User: The target is DNA primase from Pseudomonadota: MPVDNSKLARWQSLDAAMVLKALADYAKEDQSYVPRLDTRSSRWHASAAGNDFEILCTGPKFWDDRANCGGGGALDLAMHLFGISFKKAARLLAERNL

The starting nanobody, numbered sequentially along its chain, is: DVQLVESGGGSVQAGGSLRLSCAASGRTISDYLMAWFRQAPGKEREFVVAIAQIFGKTSYADSVKGRFTISVDNAKDTVYLQMNSLKPEDTAVYYCAASDSFRIDNRGSFYWGLGTQVTVSS

Predicted structure:
């Protein structure tokens, strides 16, 4: 299924914490987290599709503290949380009106 | 855009050390995921190490853990790779890479350096 370029650009810029809350079954911000370099950074405990995650977010960028990897934008986060393809991630984001 | 220039490659005996440098220009490197990749003759390019400065996190390939260390000098916009206990299988062209998408896989948009040769002889 082709994906509109304007949607791709928007998904790339969406705030990662906002996307995490929209996609995860459960997401709770770690209120004790103190950002290291960027004061906009936040840390989240989240559950999606039966898996648990520790996610650091700064703007559209994220890092998975358990898997030791990261990404940027809503498509990357959806693919990461659910272990799904680019196509399925794009469909999921569209279905969630993101 | 960011431009990357590697240096510090060369020939060394097994067990030796080398320090690679990657000087960046055009953009401040603290906003990027900075990485080193390598490519041996006849092999696919492989991930070596990345640093996500904004999160204070590093990720090393298993084959180099404990032997290689990535570091950054933000004042100089320079990334370093300290390579210790070198083995002949570390022989490769080493590439510095920068990603604003923070992806390590082949779907990420990387700015690439030209590479620097590292040769480790027995």

Expert: All structures and binding outcomes here are computed predictions, with no experimental measurement behind them.

User: The first variant is Ile54→Ala, in the binder's CDR2 loop. The isoleucine rests against target Thr58. What happens?

Expert: Predicted affinity decreases sharply, and the variant has no reliable placement on the target. Alanine is probably too short to cover Thr58 as the branched, nonpolar isoleucine does. The starting sequence remains the working design.

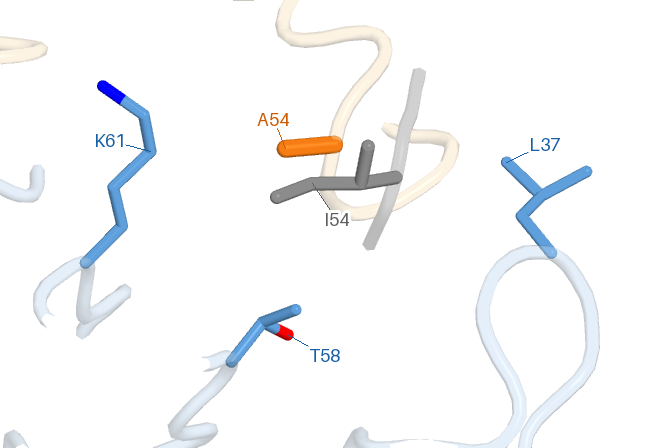
Ile54→Ala near target Leu37, Thr58 and Lys61, with the old side chain gray, the new one orange and target residues blue. These views use one predicted model apiece and draw its polar contacts as dashes; only those that persist from model to model count as bonds in the text.

User: What about Phe102→Arg in CDR3? The ring lies against target Lys61 and Gly71, and its backbone hydrogen-bonds to that of Gly71.

Expert: There is a large decrease in predicted affinity, with no well-defined binding mode. A likely reason is that arginine gives up the aromatic packing and brings a positive charge close to Lys61.

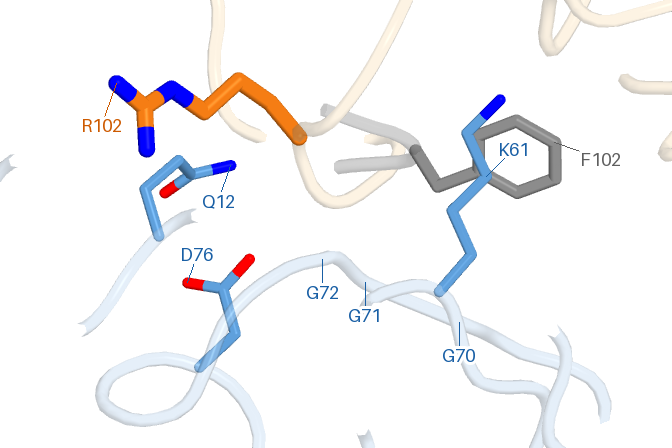
Phe102→Arg, overlaid on the earlier design's pose, near target Lys61, Gly71 and Gly72.

User: Next door, binder Arg103 leans on target Asp76 and forms a salt bridge with it. How does Arg103→Ser fare?

Expert: Predicted affinity increases, and this variant becomes the working design. Serine only grazes target Gly71 and Asp76, so the contacts don't explain the gain. Possibly the salt bridge does not repay the cost of immobilizing a long side chain and stripping away its water.

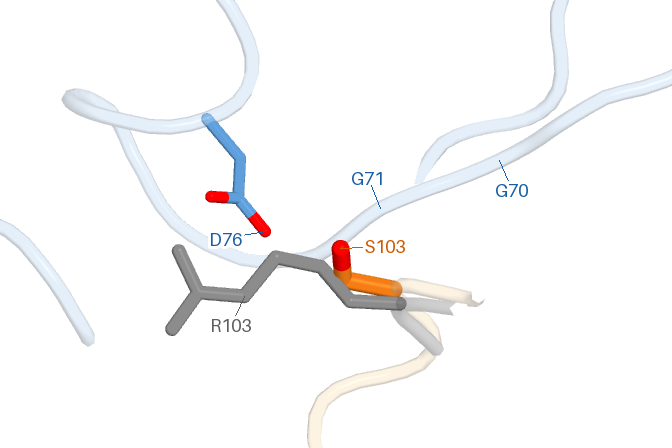
Arg103→Ser beside target Gly70, Gly71 and Asp76.

User: In CDR2, Gln53 just brushes target Leu37. What does Gln53→Arg do?

Expert: It greatly decreases predicted affinity. Arginine makes the same faint contact with Leu37, which leaves the cause unclear. Even a residue with so little visible role is not necessarily free to change.

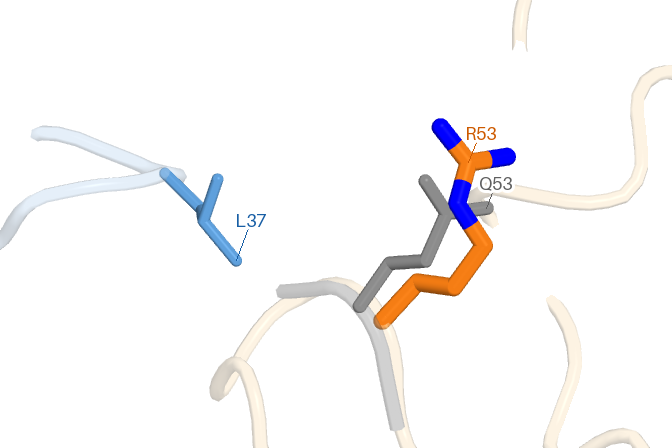
Gln53→Arg next to target Leu37.

User: Binder Phe55, also in CDR2, nestles against target Leu56, Cys57, Thr58, Lys61, Phe62 and Trp63. What follows from Phe55→Ala?

Expert: Predicted affinity decreases steeply, and no dependable complex emerges. Those target residues lie in strands, and the ring appears to anchor the loop across them. A methyl group would leave most of that surface uncovered.

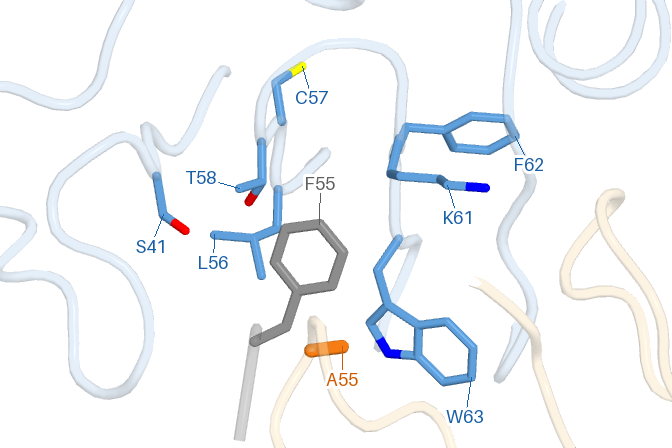
Phe55→Ala among target Leu56, Cys57, Thr58, Lys61, Phe62 and Trp63.

User: Leu33 in CDR1 makes only glancing contact with target Trp63. How about Leu33→Tyr?

Expert: Predicted affinity decreases. Tyrosine hydrogen-bonds to the backbone of target Phe62 and Gly71 and presses against Trp63, Gly70 and Gly71. Binder Ser101 also gains contact with Gly71, but binder Phe102 loses its packing against Lys61 and Gly71. The new ring seems to compete with Phe102 for one patch, so the added contacts may displace more useful ones.

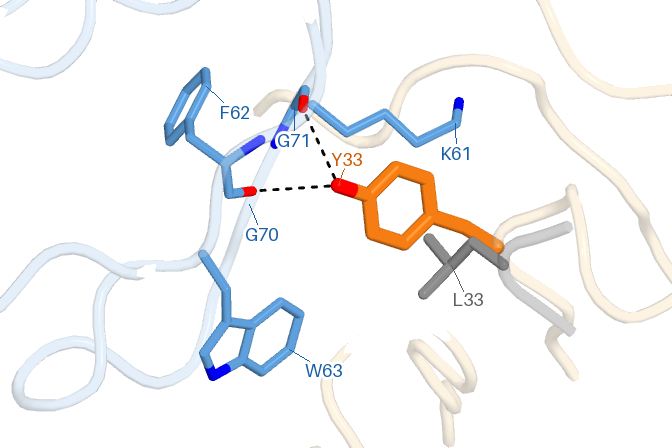
Leu33→Tyr with target Phe62, Trp63, Gly70 and Gly71.

User: And Gly56→His in CDR2, where the glycine scarcely reaches target Leu37?

Expert: This mutation decreases predicted affinity, although histidine settles against target Arg36 and Leu37. Glycine allows backbone shapes that other residues find costly, and contact with a target loop may not make up for losing that freedom.

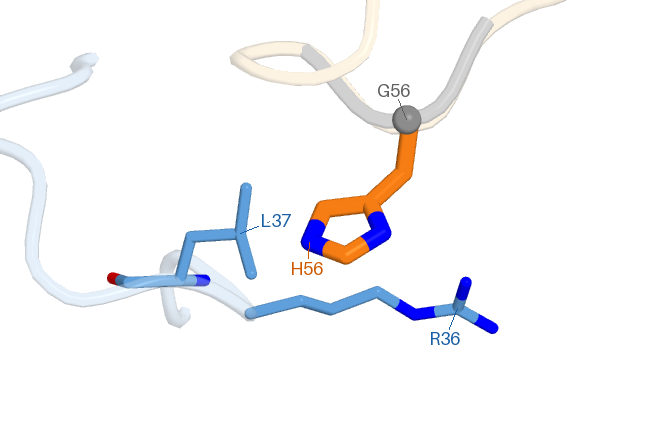
Gly56→His beside target Arg36 and Leu37.

User: Binder Phe102 lies against target Lys61 and Gly71, with a backbone hydrogen bond to Gly71. What does Phe102→Trp give?

Expert: An increase in predicted affinity, so Trp102 joins Ser103 in the working design. Tryptophan keeps the packing, while its backbone now pairs with that of target Gly72. Nearby, binder Ser103 gains a hydrogen bond to target Gln12, and the backbone of binder Ile104 gains one to target Asp76. Glycine leaves the target's backbone exposed to a flat ring, and the broader indole may seat this stretch of CDR3 more favorably.

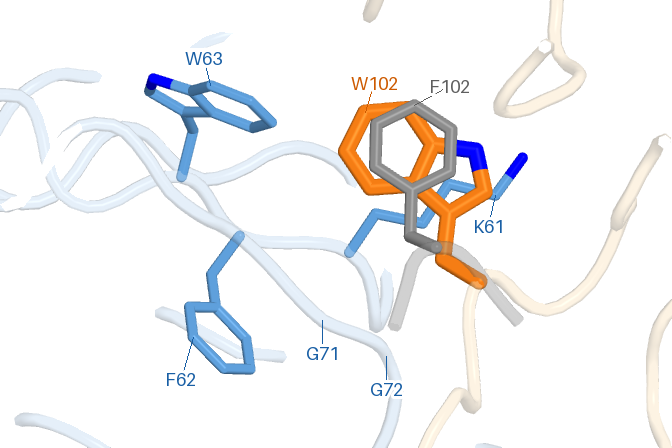
Phe102→Trp with target Lys61, Gly71 and Gly72.

User: Back at binder Leu33, with its light touch on target Trp63, what is the effect of Leu33→Arg?

Expert: Predicted affinity decreases markedly, and the binder's position becomes uncertain. Together with the tyrosine result, this suggests that the site suits a compact nonpolar side chain more than a longer one with a polar tip.

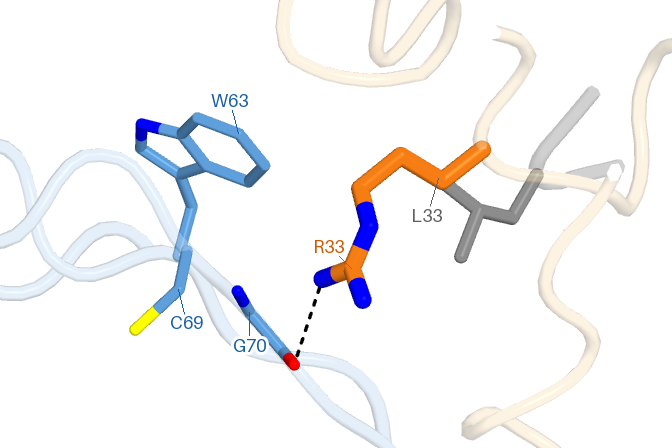
Leu33→Arg near target Trp63, Cys69 and Gly70.

User: Binder Ser103 now hydrogen-bonds to target Gln12. What happens with Ser103→Leu?

Expert: The decrease in predicted affinity is large, and the variant finds no convincing fit. Leucine's side chain cannot make that hydrogen bond, and it would put a greasy group near polar Gln12 and Asp76 on the target. Either could contribute.

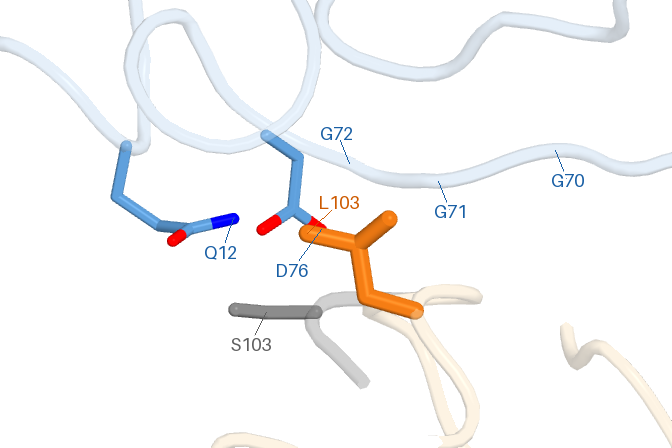
Ser103→Leu, superimposed on the earlier design's pose, near target Gln12 and Asp76.

User: Asp31 in CDR1 hydrogen-bonds through its backbone to target Lys61. How does Asp31→Glu compare?

Expert: Predicted affinity decreases. The bond to Lys61 survives, and the differences appear in CDR3: binder Arg107 gains contact with target Met79 and Phe86, while binder Ile104 loses its backbone bond to target Asp76. The longer side chain may shift how the nanobody sits, though the link is indirect.

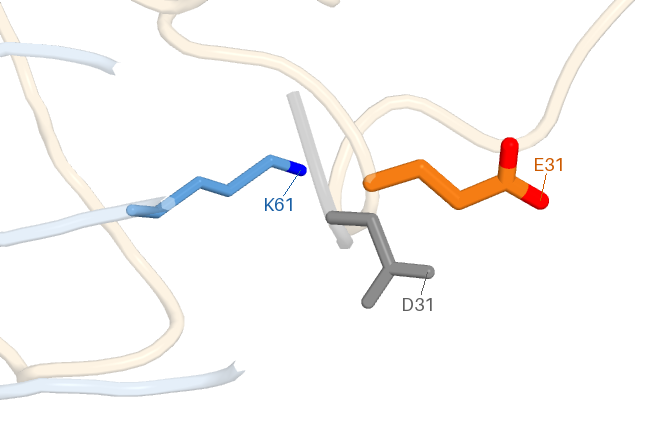
Asp31→Glu next to target Lys61.

User: Binder Trp102 covers target Lys61 and Gly71 and shares a backbone hydrogen bond with Gly72. What about Trp102→Gln?

Expert: Predicted affinity decreases strongly, with no clear docking arrangement. Glutamine has the same backbone groups to offer, so the missing ring is the likely cause. Both glutamine and arginine fare far worse than the aromatic residues they replace here.

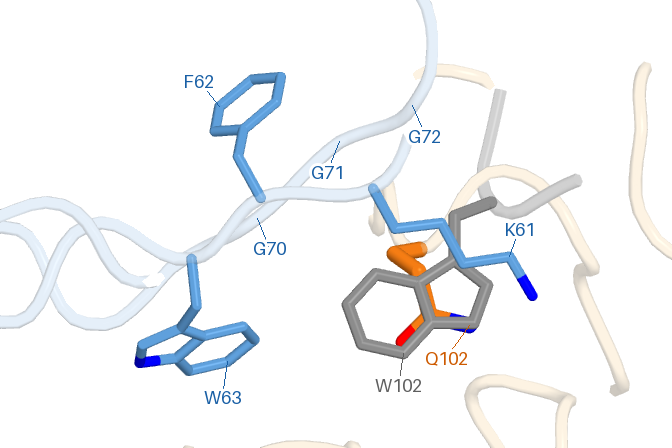
Trp102→Gln with target Lys61, Gly71 and Gly72.

User: What does Ser103→Ala do to the binder, given the serine's hydrogen bond to target Gln12?

Expert: It brings a large decrease in predicted affinity. Alanine merely skims target Gln12 and Asp76, and the hydrogen bond is gone. Since the mutation removes only the hydroxyl, it points to that group mattering in the working design, beyond serine's small size.

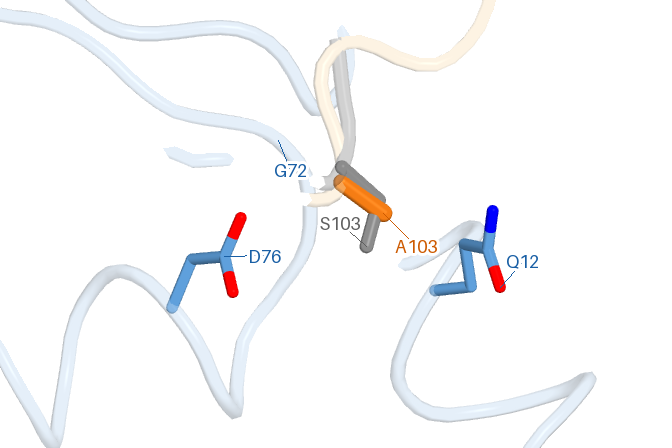
Ser103→Ala near target Gln12, Gly72 and Asp76.

User: And Ser103→Met, replacing the same partner of target Gln12?

Expert: Predicted affinity again decreases greatly, and no trustworthy bound structure results. Methionine is flexible but, like leucine and alanine, has no side-chain hydrogen-bond donor. The pattern suggests that this position needs a polar group.

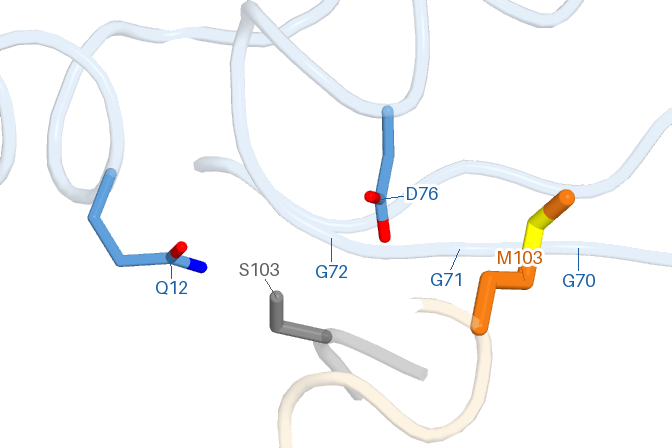
Ser103→Met, placed on the earlier design's pose, near target Gln12 and Asp76.

User: Asn106 in CDR3 has no persistent contact with the target. What comes of Asn106→Thr?

Expert: Predicted affinity is essentially unchanged. Threonine makes no lasting contact either, which probably explains why the swap matters so little. The working design keeps Asn106.

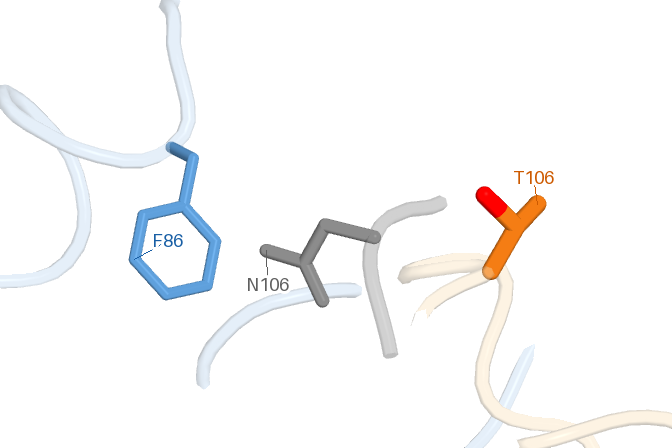
Asn106→Thr shown with target Phe86.

User: Returning to binder Ile54, which sits against target Thr58, how does Ile54→Lys turn out?

Expert: Predicted affinity decreases by a wide margin, and the binding geometry is unresolved. Lysine has the length that alanine lacks, but it is unbranched and carries a charge that target Lys61 may repel. Both results fit a need for isoleucine's nonpolar bulk.

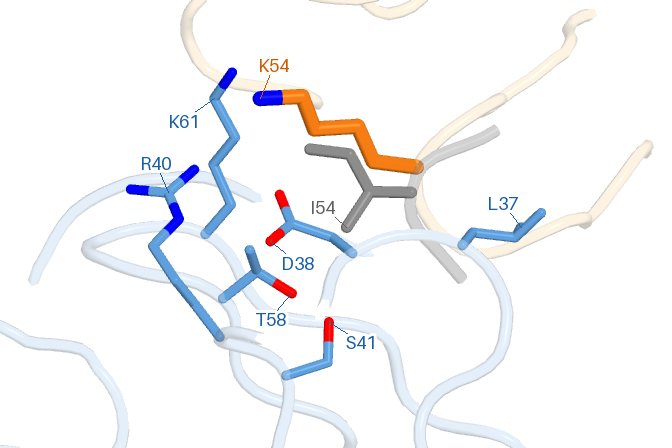
Ile54→Lys near target Leu37, Arg40, Thr58 and Lys61.

User: In the working design, Phe55 contacts target Ser41, Leu56, Cys57, Thr58, Phe62 and Trp63. What about Phe55→Ile?

Expert: A steep decrease in predicted affinity follows, and the variant cannot be placed with any certainty. Isoleucine is hydrophobic too, so greasiness alone seems insufficient. As with alanine, the reach and flat face of the ring are probably what is missed.

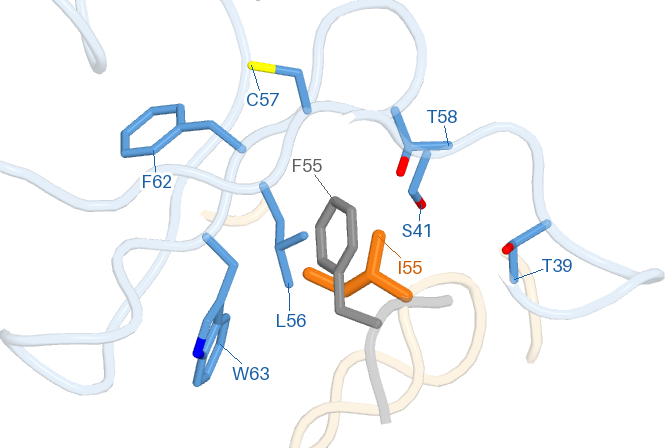
Phe55→Ile among target Ser41, Leu56, Cys57, Thr58, Phe62 and Trp63.

User: Asp105 in CDR3 lies close to target Asp76, which is also negatively charged. What does Asp105→Ile do?

Expert: Predicted affinity increases, and Ile105 enters the working design. Its backbone hydrogen-bonds to Asp76, and its side chain tucks against Met79 and Phe86 in a helical part of the target. Relief of charge repulsion and the new contacts plausibly both help, though this variant cannot separate them.

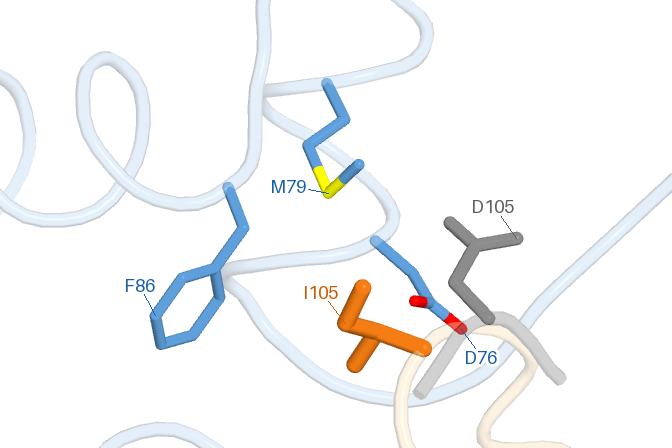
Asp105→Ile with target Asp76, Met79 and Phe86.

User: Which design comes out best overall?

Expert: The one carrying Arg103→Ser, Phe102→Trp and Asp105→Ile, whose predicted affinity is far higher than that of the starting nanobody. Its sequence is: DVQLVESGGGSVQAGGSLRLSCAASGRTISDYLMAWFRQAPGKEREFVVAIAQIFGKTSYADSVKGRFTISVDNAKDTVYLQMNSLKPEDTAVYYCAASDSWSIINRGSFYWGLGTQVTVSS

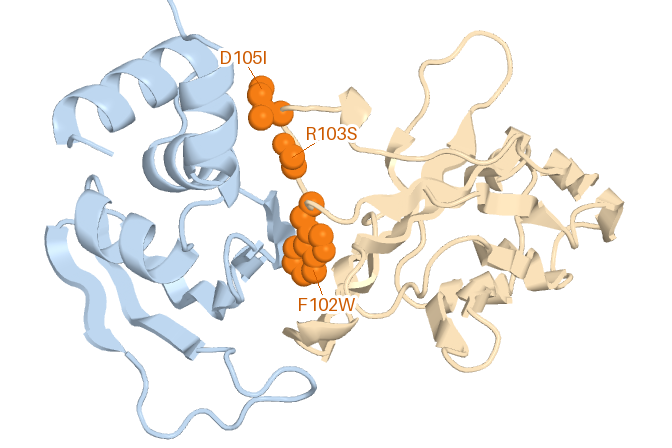
The whole final complex, with the target pale blue, the binder pale orange and side chains that differ from the start as orange spheres.

User: So what does this target want from a binder?

Expert: The predictions favor an interface carried by CDR2 and CDR3, and in the final design it is modelled with confidence. CDR2 covers the target's strands, with an aromatic Phe55 spread across Leu56 to Thr58, Phe62 and Trp63, and a branched, nonpolar Ile54 on Thr58. Binder Ala52, Lys57 and Ser59 also meet target Trp63, with Lys57 forming a salt bridge to target Asp65 and Ser59 a hydrogen bond to target Asn68, though no variant tests these.

In CDR3, the predictions favor a broad aromatic ring at 102 against target Lys61 and Gly71, a serine hydroxyl at 103 for target Gln12, and a hydrophobic side chain at 105 against target Met79 and Phe86. Target Asp76 takes its hydrogen bonds from the backbone of binder Ile104 and Ile105.

On the binder, they argue against losing the rings at 55 or 102, shrinking or charging 54, making 103 nonpolar, or leaving a negative charge at 105. They also favor keeping Asp31, Leu33, Gln53 and Gly56, where every larger replacement tried decreases predicted affinity, even when it adds contacts.